How does a protein get a grip on a surface that mixes charges, small polar groups and hydrophobic side chains? Covering a hydrophobic group is usually favorable, but covering a polar one strips away water that the binder must somehow replace. That is the problem posed by the helices and loops of our target, a carrier domain-containing protein from Actinomycetes.

The target sequence is: MDHTDGVVLAAIRAHATAILPDLAPADIVPERTLAELGLNSVDRSEVVTNVMDDLDVLVPITEFRQAMPVAELVVLFERYR

The binder is a nanobody, and it starts as: EVQLVESGGGVVQPGGSLRLSCAASGFSFRNSFVYWYRQAAGIERELIASILLGGKTIYVDSVKGRFTISRDNSENTMYLQMNSLRAEDTGLYYCARARGFSDDDEDPELYWGQGTLVTVSS

This is the structural model for those sequences.
Amino acid sequence: MDHTDGVVLAAIRAHATAILPDLAPADIVPERTLAELGLNSVDRSEVVTNVMDDLDVLVPITEFRQAMPVAELVVLFERYR
Amino acid sequence: EVQLVESGGGVVQPGGSLRLSCAASGFSFRNSFVYWYRQAAGIERELIASILLGGKTIYVDSVKGRFTISRDNSENTMYLQMNSLRAEDTGLYYCARARGFSDDDEDPELYWGQGTLVTVSS
Repeated sequence: MDHTDGVVLAAIRAHATAILPDLAPADIVPERTLAELGLNSVDRSEVVTNVMDDLDVLVPITEFRQAMPVAELVVLFERYR
Repeated sequence: EVQLVESGGGVVQPGGSLRLSCAASGFSFRNSFVYWYRQAAGIERELIASILLGGKTIYVDSVKGRFTISRDNSENTMYLQMNSLRAEDTGLYYCARARGFSDDDEDPELYWGQGTLVTVSS
């Protein structure tokens, strides 16, 4: 894993744990979805918005699916960087 | 009922400026993902700008430094200030609203306005 790949994951982890403080960053693994981690629909919108803000990346919300694993989120954000 | 009404389009010479407006009803910009798109003849709509929930503005590279998106939450209106216009900016400009993720519901959907035409020609 190179340094660039880790930046998106780190941002996802930071924002998800800021919303759900009982969630450990290590629980946010590539194969799980944000919904499975306990984030409701408003929380998930906030996470992706905050990641867009951190990375200065504009991703249309319609690119995201309800059942999108963290690994796919990373790929999606990287496509728009 | 969700409605988005764009206005402010017109004919302008290269290097000129236009300010587009998007008046919204039936929802609050505060709780929605809101965007500007444009569509030139014969091609797909292109996302060009958004205001994120925290108020930060984000642009695609082709318009950075020339276009400024803003909103007035008290009037539920979004704006696009377009400066240094070029021929390639000609097209139909749409504002768009997306619902975010939903619990147990379908993927996010995009709602469109009718568009306002911008023509950049000498």

Residues are numbered sequentially along each chain, without an antibody numbering scheme. Every structure and binding outcome here is a prediction, untested by experiment. Each variant is built on and compared with the current lead, the best design so far.

If the starting binder carried I58A and A98S, would it hold the target more firmly? Yes, it is predicted to, and this variant becomes the current lead. The starting design has no reliable placement on the target, whereas now the binder's A58, in CDR2, rests against the target's L58, and S98 in CDR3 grazes target I61. A smaller residue at binder position 58 may let the surfaces approach, though we cannot divide the credit between the substitutions.

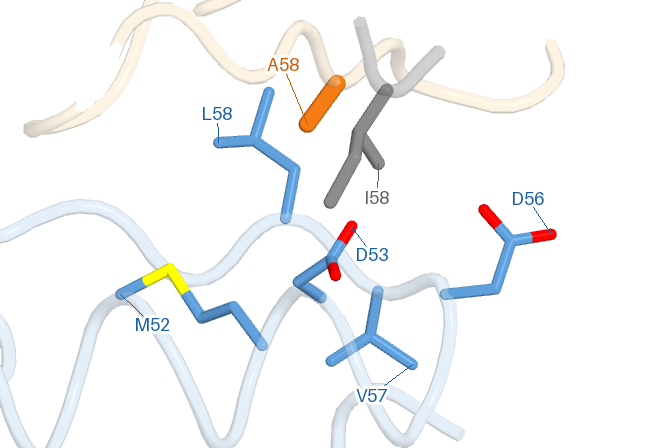
I58A, with the old side chain in gray, the new one in orange, and target M52, D53, D56, V57 and L58 in blue. Throughout, dashed lines are the polar contacts of just the one model drawn; a bond that most other predictions lack is treated as absent in the text.

Does the binder do better with Y35F, S50Y and L110D? No, predicted binding is worse. In the current lead, Y35 in CDR1 lies against target I61 and hydrogen bonds to its backbone, while S50 meets target L58 and L110 meets target T62. The variant has no dependable pose, and the missing hydroxyl, the added bulk or the new charge could each be responsible.

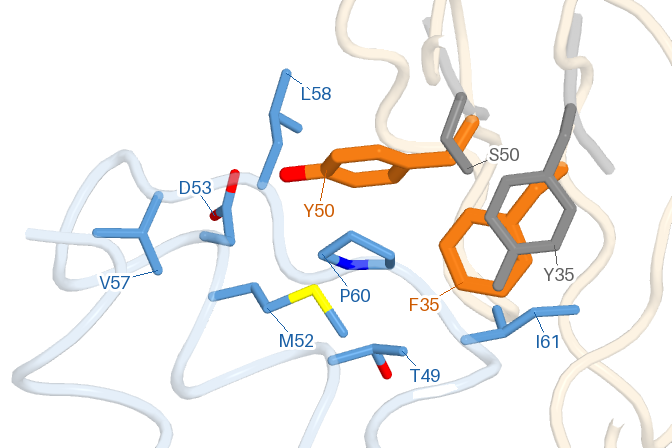
S50Y and Y35F, with target residues including L58, P60 and I61.

Imagine a version that differs from the current lead only by F33T and F101Q: how does its affinity compare? It is predicted to be far lower. The binder's F33 covers target S45 and I61, and its F101 sits among target S41, R44, S45, V48 and F64. With smaller, polar replacements, no convincing complex forms, which suggests that one or both rings anchor the interface.

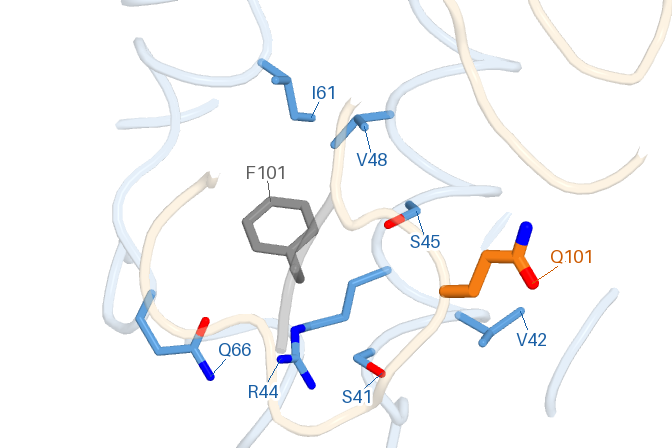
F101Q laid onto the earlier design's pose, with target residues including S41, R44, S45 and V48.

Could L53D and D107S give a tighter hold? No, the modelled hold is looser. The binder's L53 lies across target S45 and T49, while D107 touches target R65 and hydrogen bonds to the backbone of Q66. The variant cannot be placed reliably. One plausible cost is putting an aspartate against a helix that already carries the target's E46.

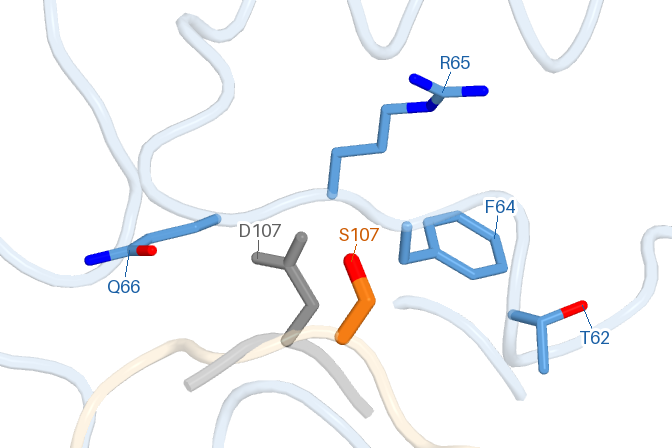
D107S, with target T62, F64, R65 and Q66.

With F33E and L53Q, would the binder hold on more firmly? No, far less firmly, by the prediction. The binder's F33 and L53 together give hydrophobic cover to target S45, T49 and I61, and with polar replacements the pose becomes uncertain. Despite its hydroxyl groups, this patch seems to prefer nonpolar partners.

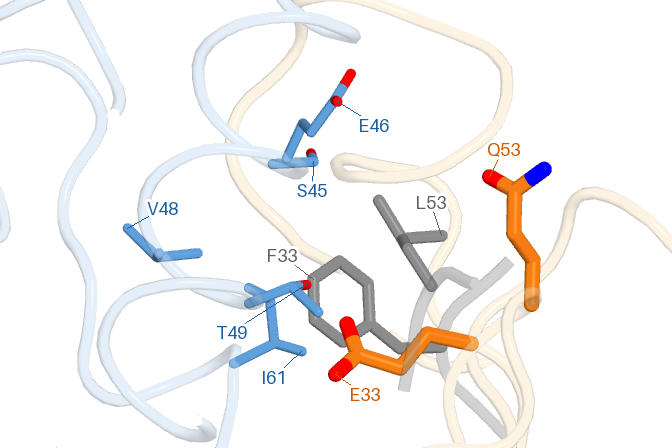
L53Q and F33E laid onto the earlier design's pose, with target S45, E46, V48, T49 and I61.

Is binding better with G100Q and D103H? No, it is computed to be worse. In CDR3, G100 only brushes target S45 and I61, but D103 hydrogen bonds to both the backbone and side chain of target S41. The variant has no trustworthy pose. Histidine may be a poor stand-in for that carboxylate, or glutamine may not suit the loop.

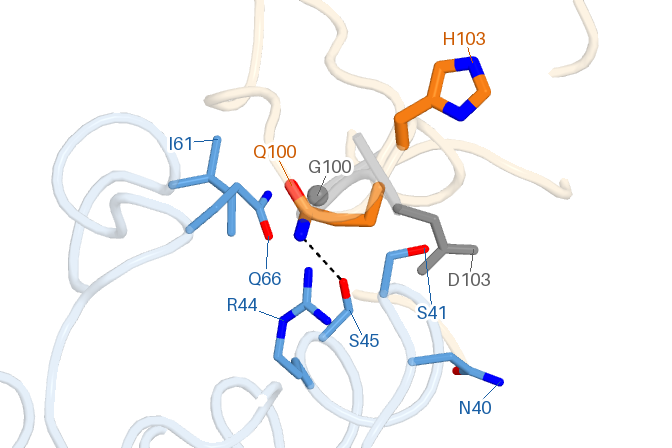
G100Q and D103H, with target residues including S41, R44, S45 and I61.

Suppose we change only R30S, Y35L and G54F: what happens to affinity? Predicted affinity rises, and this becomes the current lead. Binder position 30 makes no lasting contact either way. L35 gives up the tyrosine's hydrogen bond and packing with target I61, while F54 reaches target E46, which glycine does not. Elsewhere, binder K56 gains target T49, K64 bonds to the backbone of target D56, and D107 leaves target R65. The Y35 hydrogen bond is evidently dispensable in this combination.

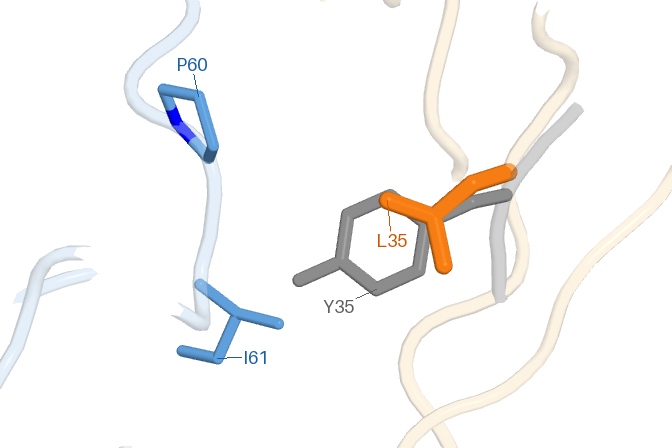
Y35L, with target P60 and I61.

Might L53S, F101R and D103S tighten the hold? No, the predicted hold is far looser. These substitutions remove the leucine over target S45 and T49, the ring beside target V48 and F64, and an aspartate that now forms a salt bridge with target R44. No reliable pose remains. Bringing an arginine toward R44 while removing that residue's acidic partner may compound the lost packing.

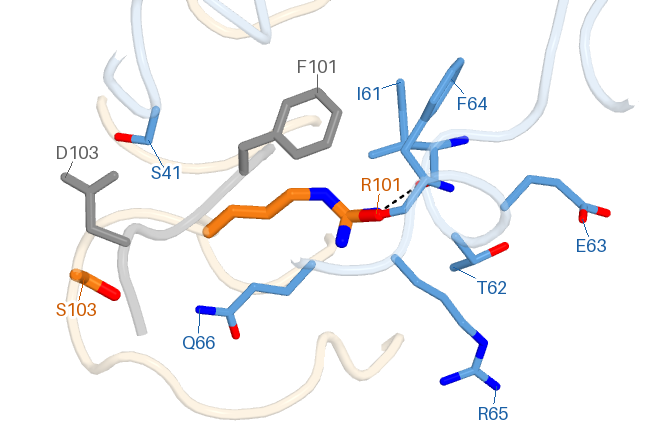
F101R and D103S, with target residues including S41, F64, R65 and Q66.

If the binder carried G55D and G100P, would its grip be firmer? Yes, the modelled grip is firmer, and both substitutions pass into the current lead. D55, like the glycine before it, has no stable target contact. P100 nestles against target S45 and F64 and makes a backbone hydrogen bond to Q66. Binder L35, L53 and F54 also gain target I61, E46 and T49 respectively, while L110 loses target T62. Proline plausibly adds surface and stiffens CDR3, although its effect is not separated from that of D55.

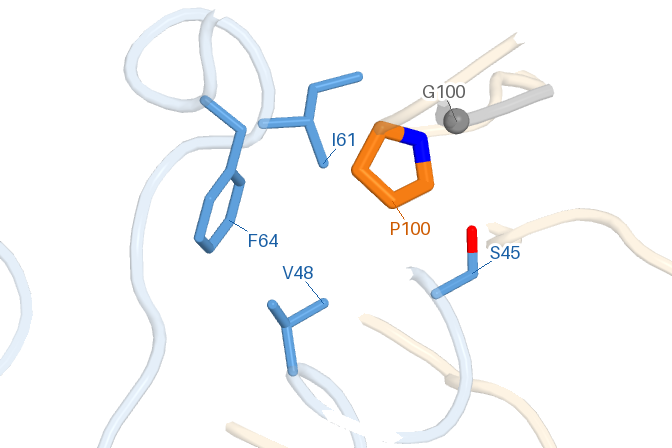
G100P, with target S45, V48, I61 and F64.

Does the binder bind better with F54R, P100N and D103N? No, the prediction is far worse. R54 forms a salt bridge with target E46 but gives up the ring's packing against E46 and T49. N100 merely skims target S45, and N103 loses the hydrogen bonds to target S41 and the salt bridge to R44. Binder D104 takes over that bridge, yet the new charge pairs apparently cannot repay what is lost.

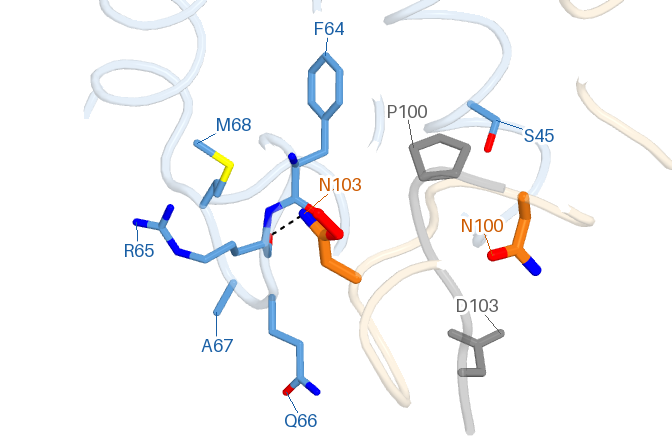
D103N and P100N, with the old binder laid onto the new pose and target residues including S45, F64 and Q66.

Picture the current lead with just L35Y and F54G, both returns to starting residues: how does affinity compare? It is expected to be far lower. Y35 touches target I61, as leucine does, but without its earlier hydrogen bond, and G54 loses the contacts with target E46 and T49. Binder L53 also slips off those residues and P100 off target F64, so the disturbance appears to spread, despite some new contacts by binder S50 and F101.

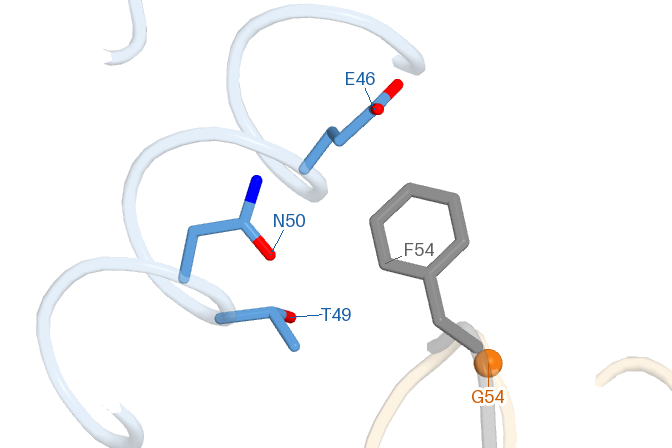
F54G, with target E46, T49 and N50.

Could A58V alone give a tighter hold? No, the computed hold is looser. Valine keeps alanine's contact with target L58 and adds target M52 and V57, but the binder's framework L47 loses target P60. The branched side chain may wedge the neighboring surfaces apart, so a residue can touch more while the whole interface fares worse.

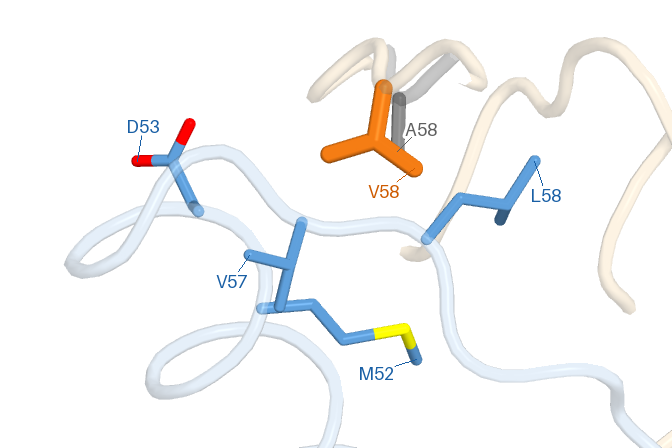
A58V, with target M52, D53, V57 and L58.

Would a binder with F33L, F54N and S102H hold more firmly? No, less firmly, according to the prediction. L33 meets target T49 instead of I61, N54 trades the ring's packing for hydrogen bonds to target N50 and D53, and H102 keeps the backbone bond to target Q66 while also leaning on it. Other contacts appear, but binder K56 loses target T49 and N50. The asparagine may simply be competing with that lysine for a partner.

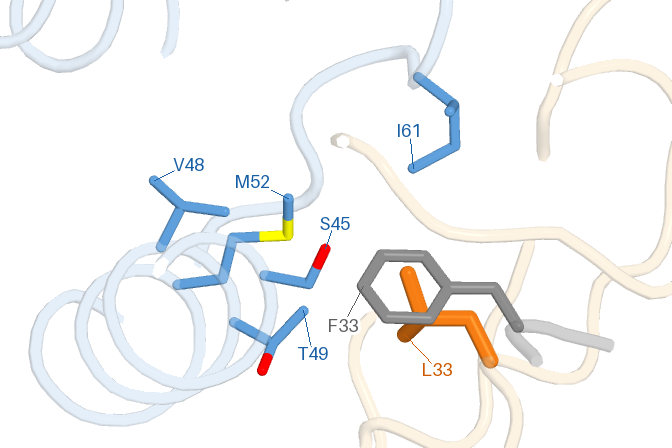
F33L, with target S45, V48, T49, M52 and I61.

Do F54Y and A58L improve binding? No, modelled binding is worse. Y54 hydrogen bonds to target E46 and still lies against it, but leaves T49. The binder's new leucine reaches target M52, D53 and D56 as well as the target's own L58, which exchanges binder V60 for S50. Crowding at binder position 58 would agree with the valine result, though the tyrosine may contribute.

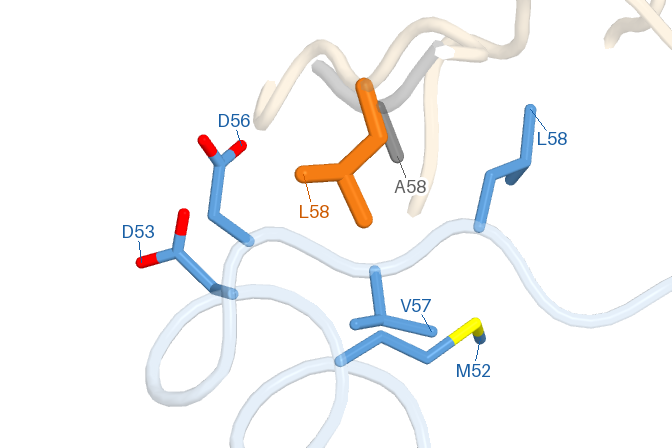
A58L, with target M52, D53, D56, V57 and L58.

Consider a version differing only by P100M and F101Q: where does its affinity fall? Below the current lead's, in the prediction. M100 keeps none of proline's contacts, and Q101 only grazes target S41 and F64, where phenylalanine fits snugly. Binder S102 also loses its backbone bond to target Q66. Flexible side chains seem unable to reproduce the shape of these adjacent rings.

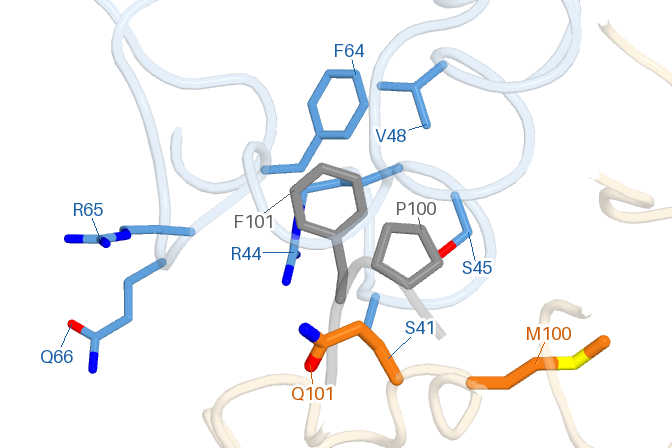
F101Q and P100M, with target residues including S41, S45, V48, F64 and Q66.

Could F54G by itself tighten the hold? No, the predicted hold loosens. Contact with target E46 and T49 disappears at this position, and binder L47, V60 and F101 lose target P60, L58 and Q66 respectively. This isolates the value of the ring. Since the drop is larger when L35Y accompanies it, leucine also looks preferable at binder position 35, at least alongside G54.

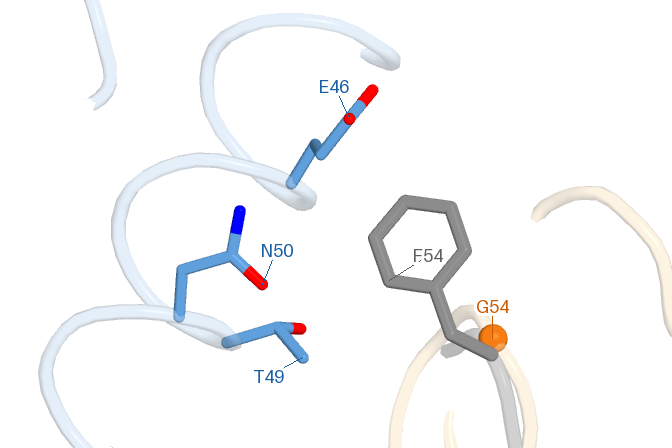
F54G, with target E46, T49 and N50.

If the binder carried K56T, would it hold on more firmly? No, it is expected to hold less firmly. Lysine lies along target T49 and D53, hydrogen bonds to N50 and forms a salt bridge with D53. Threonine retains the packing but neither polar interaction, which points to the lysine's long reach and charged tip as the useful features.

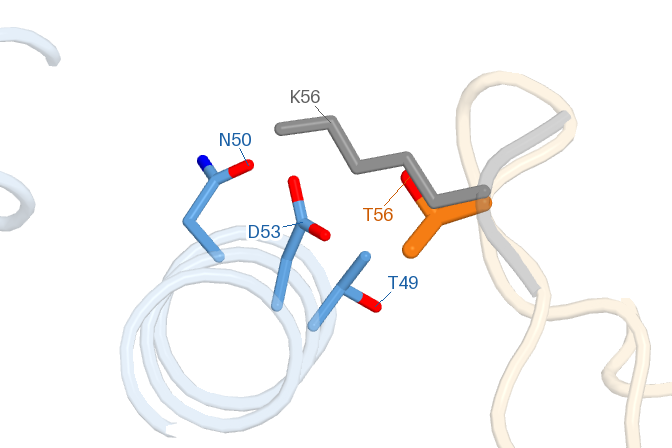
K56T, with target T49, N50 and D53.

Does the binder do better with S32D? Yes, predicted binding is far better, and this becomes the current lead. Neither serine nor aspartate at this CDR1 position makes a persistent target contact. Instead, binder N31 now meets target V42, and L53 gains a backbone hydrogen bond to target T49. Aspartate may adjust the loops indirectly, but the contacts do not explain so large a gain.

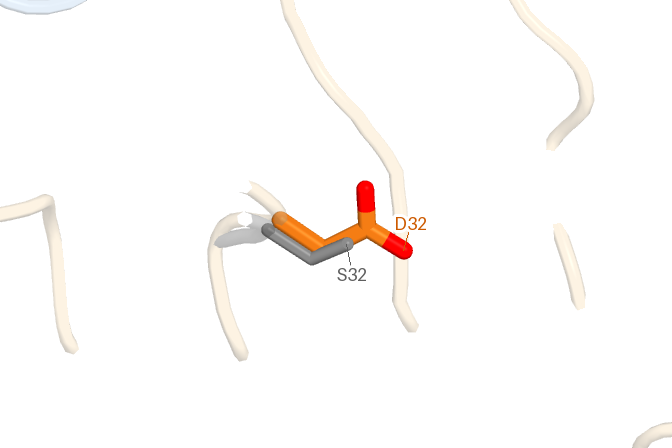
S32D, with no target residue near enough to be drawn.

Imagine changing only L53T: how does affinity compare? Computed affinity is far lower. Leucine spans target S45, E46 and T49, whereas threonine scarcely reaches T49 and loses the backbone hydrogen bond to it. Binder N31 also parts from target V42, and F54 from target T49. Leucine's longer hydrophobic side chain probably helps seat its neighbors against the helix.

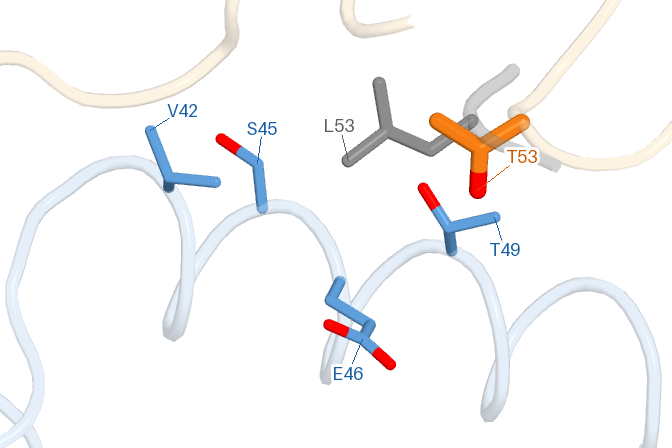
L53T, with target V42, S45, E46 and T49.

The best design overall is therefore the S32D variant, which carries R30S, S32D, Y35L, G54F, G55D, I58A, A98S and G100P. Its interface is modelled with confidence, and it is predicted to bind far better than the start.

Its sequence is: EVQLVESGGGVVQPGGSLRLSCAASGFSFSNDFVLWYRQAAGIERELIASILLFDKTAYVDSVKGRFTISRDNSENTMYLQMNSLRAEDTGLYYCARSRPFSDDDEDPELYWGQGTLVTVSS

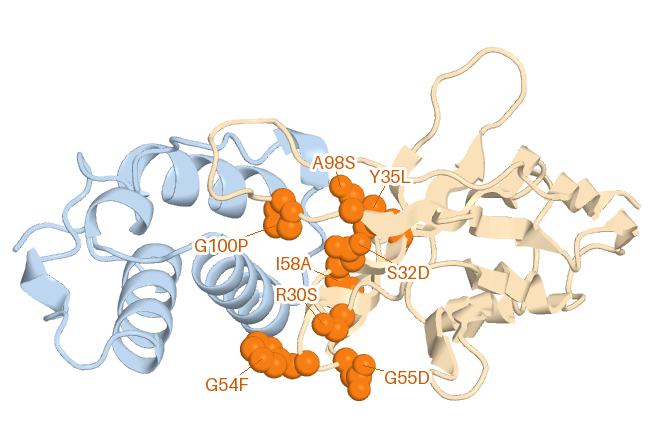
The whole final complex, with the target in pale blue, the binder in pale orange and the side chains that differ from the start as orange spheres.

So what does this target want from a binder? The predictions favor hydrophobic cover over target S45, E46 and T49, supplied by L53 and F54 in CDR2, with K56 reaching target N50 and D53. They favor a small alanine opposite target L58, and aspartate at binder position 32 even without direct contact. Single substitutions support each of these choices.

The evidence for the rest comes from combined substitutions. In CDR3, the predictions favor a rigid P100 and an aromatic F101 against target S45 and F64, with an acidic D103 pairing with target S41 and R44. In CDR1, they favor nonpolar F33 and L35 beside target I61. They disfavor enlarging binder position 58, shortening K56 to threonine, removing the F54 ring, and putting polar side chains at binder positions 53 and 101. An added hydrogen bond or salt bridge is no assurance of better predicted binding here when it comes at the expense of packing.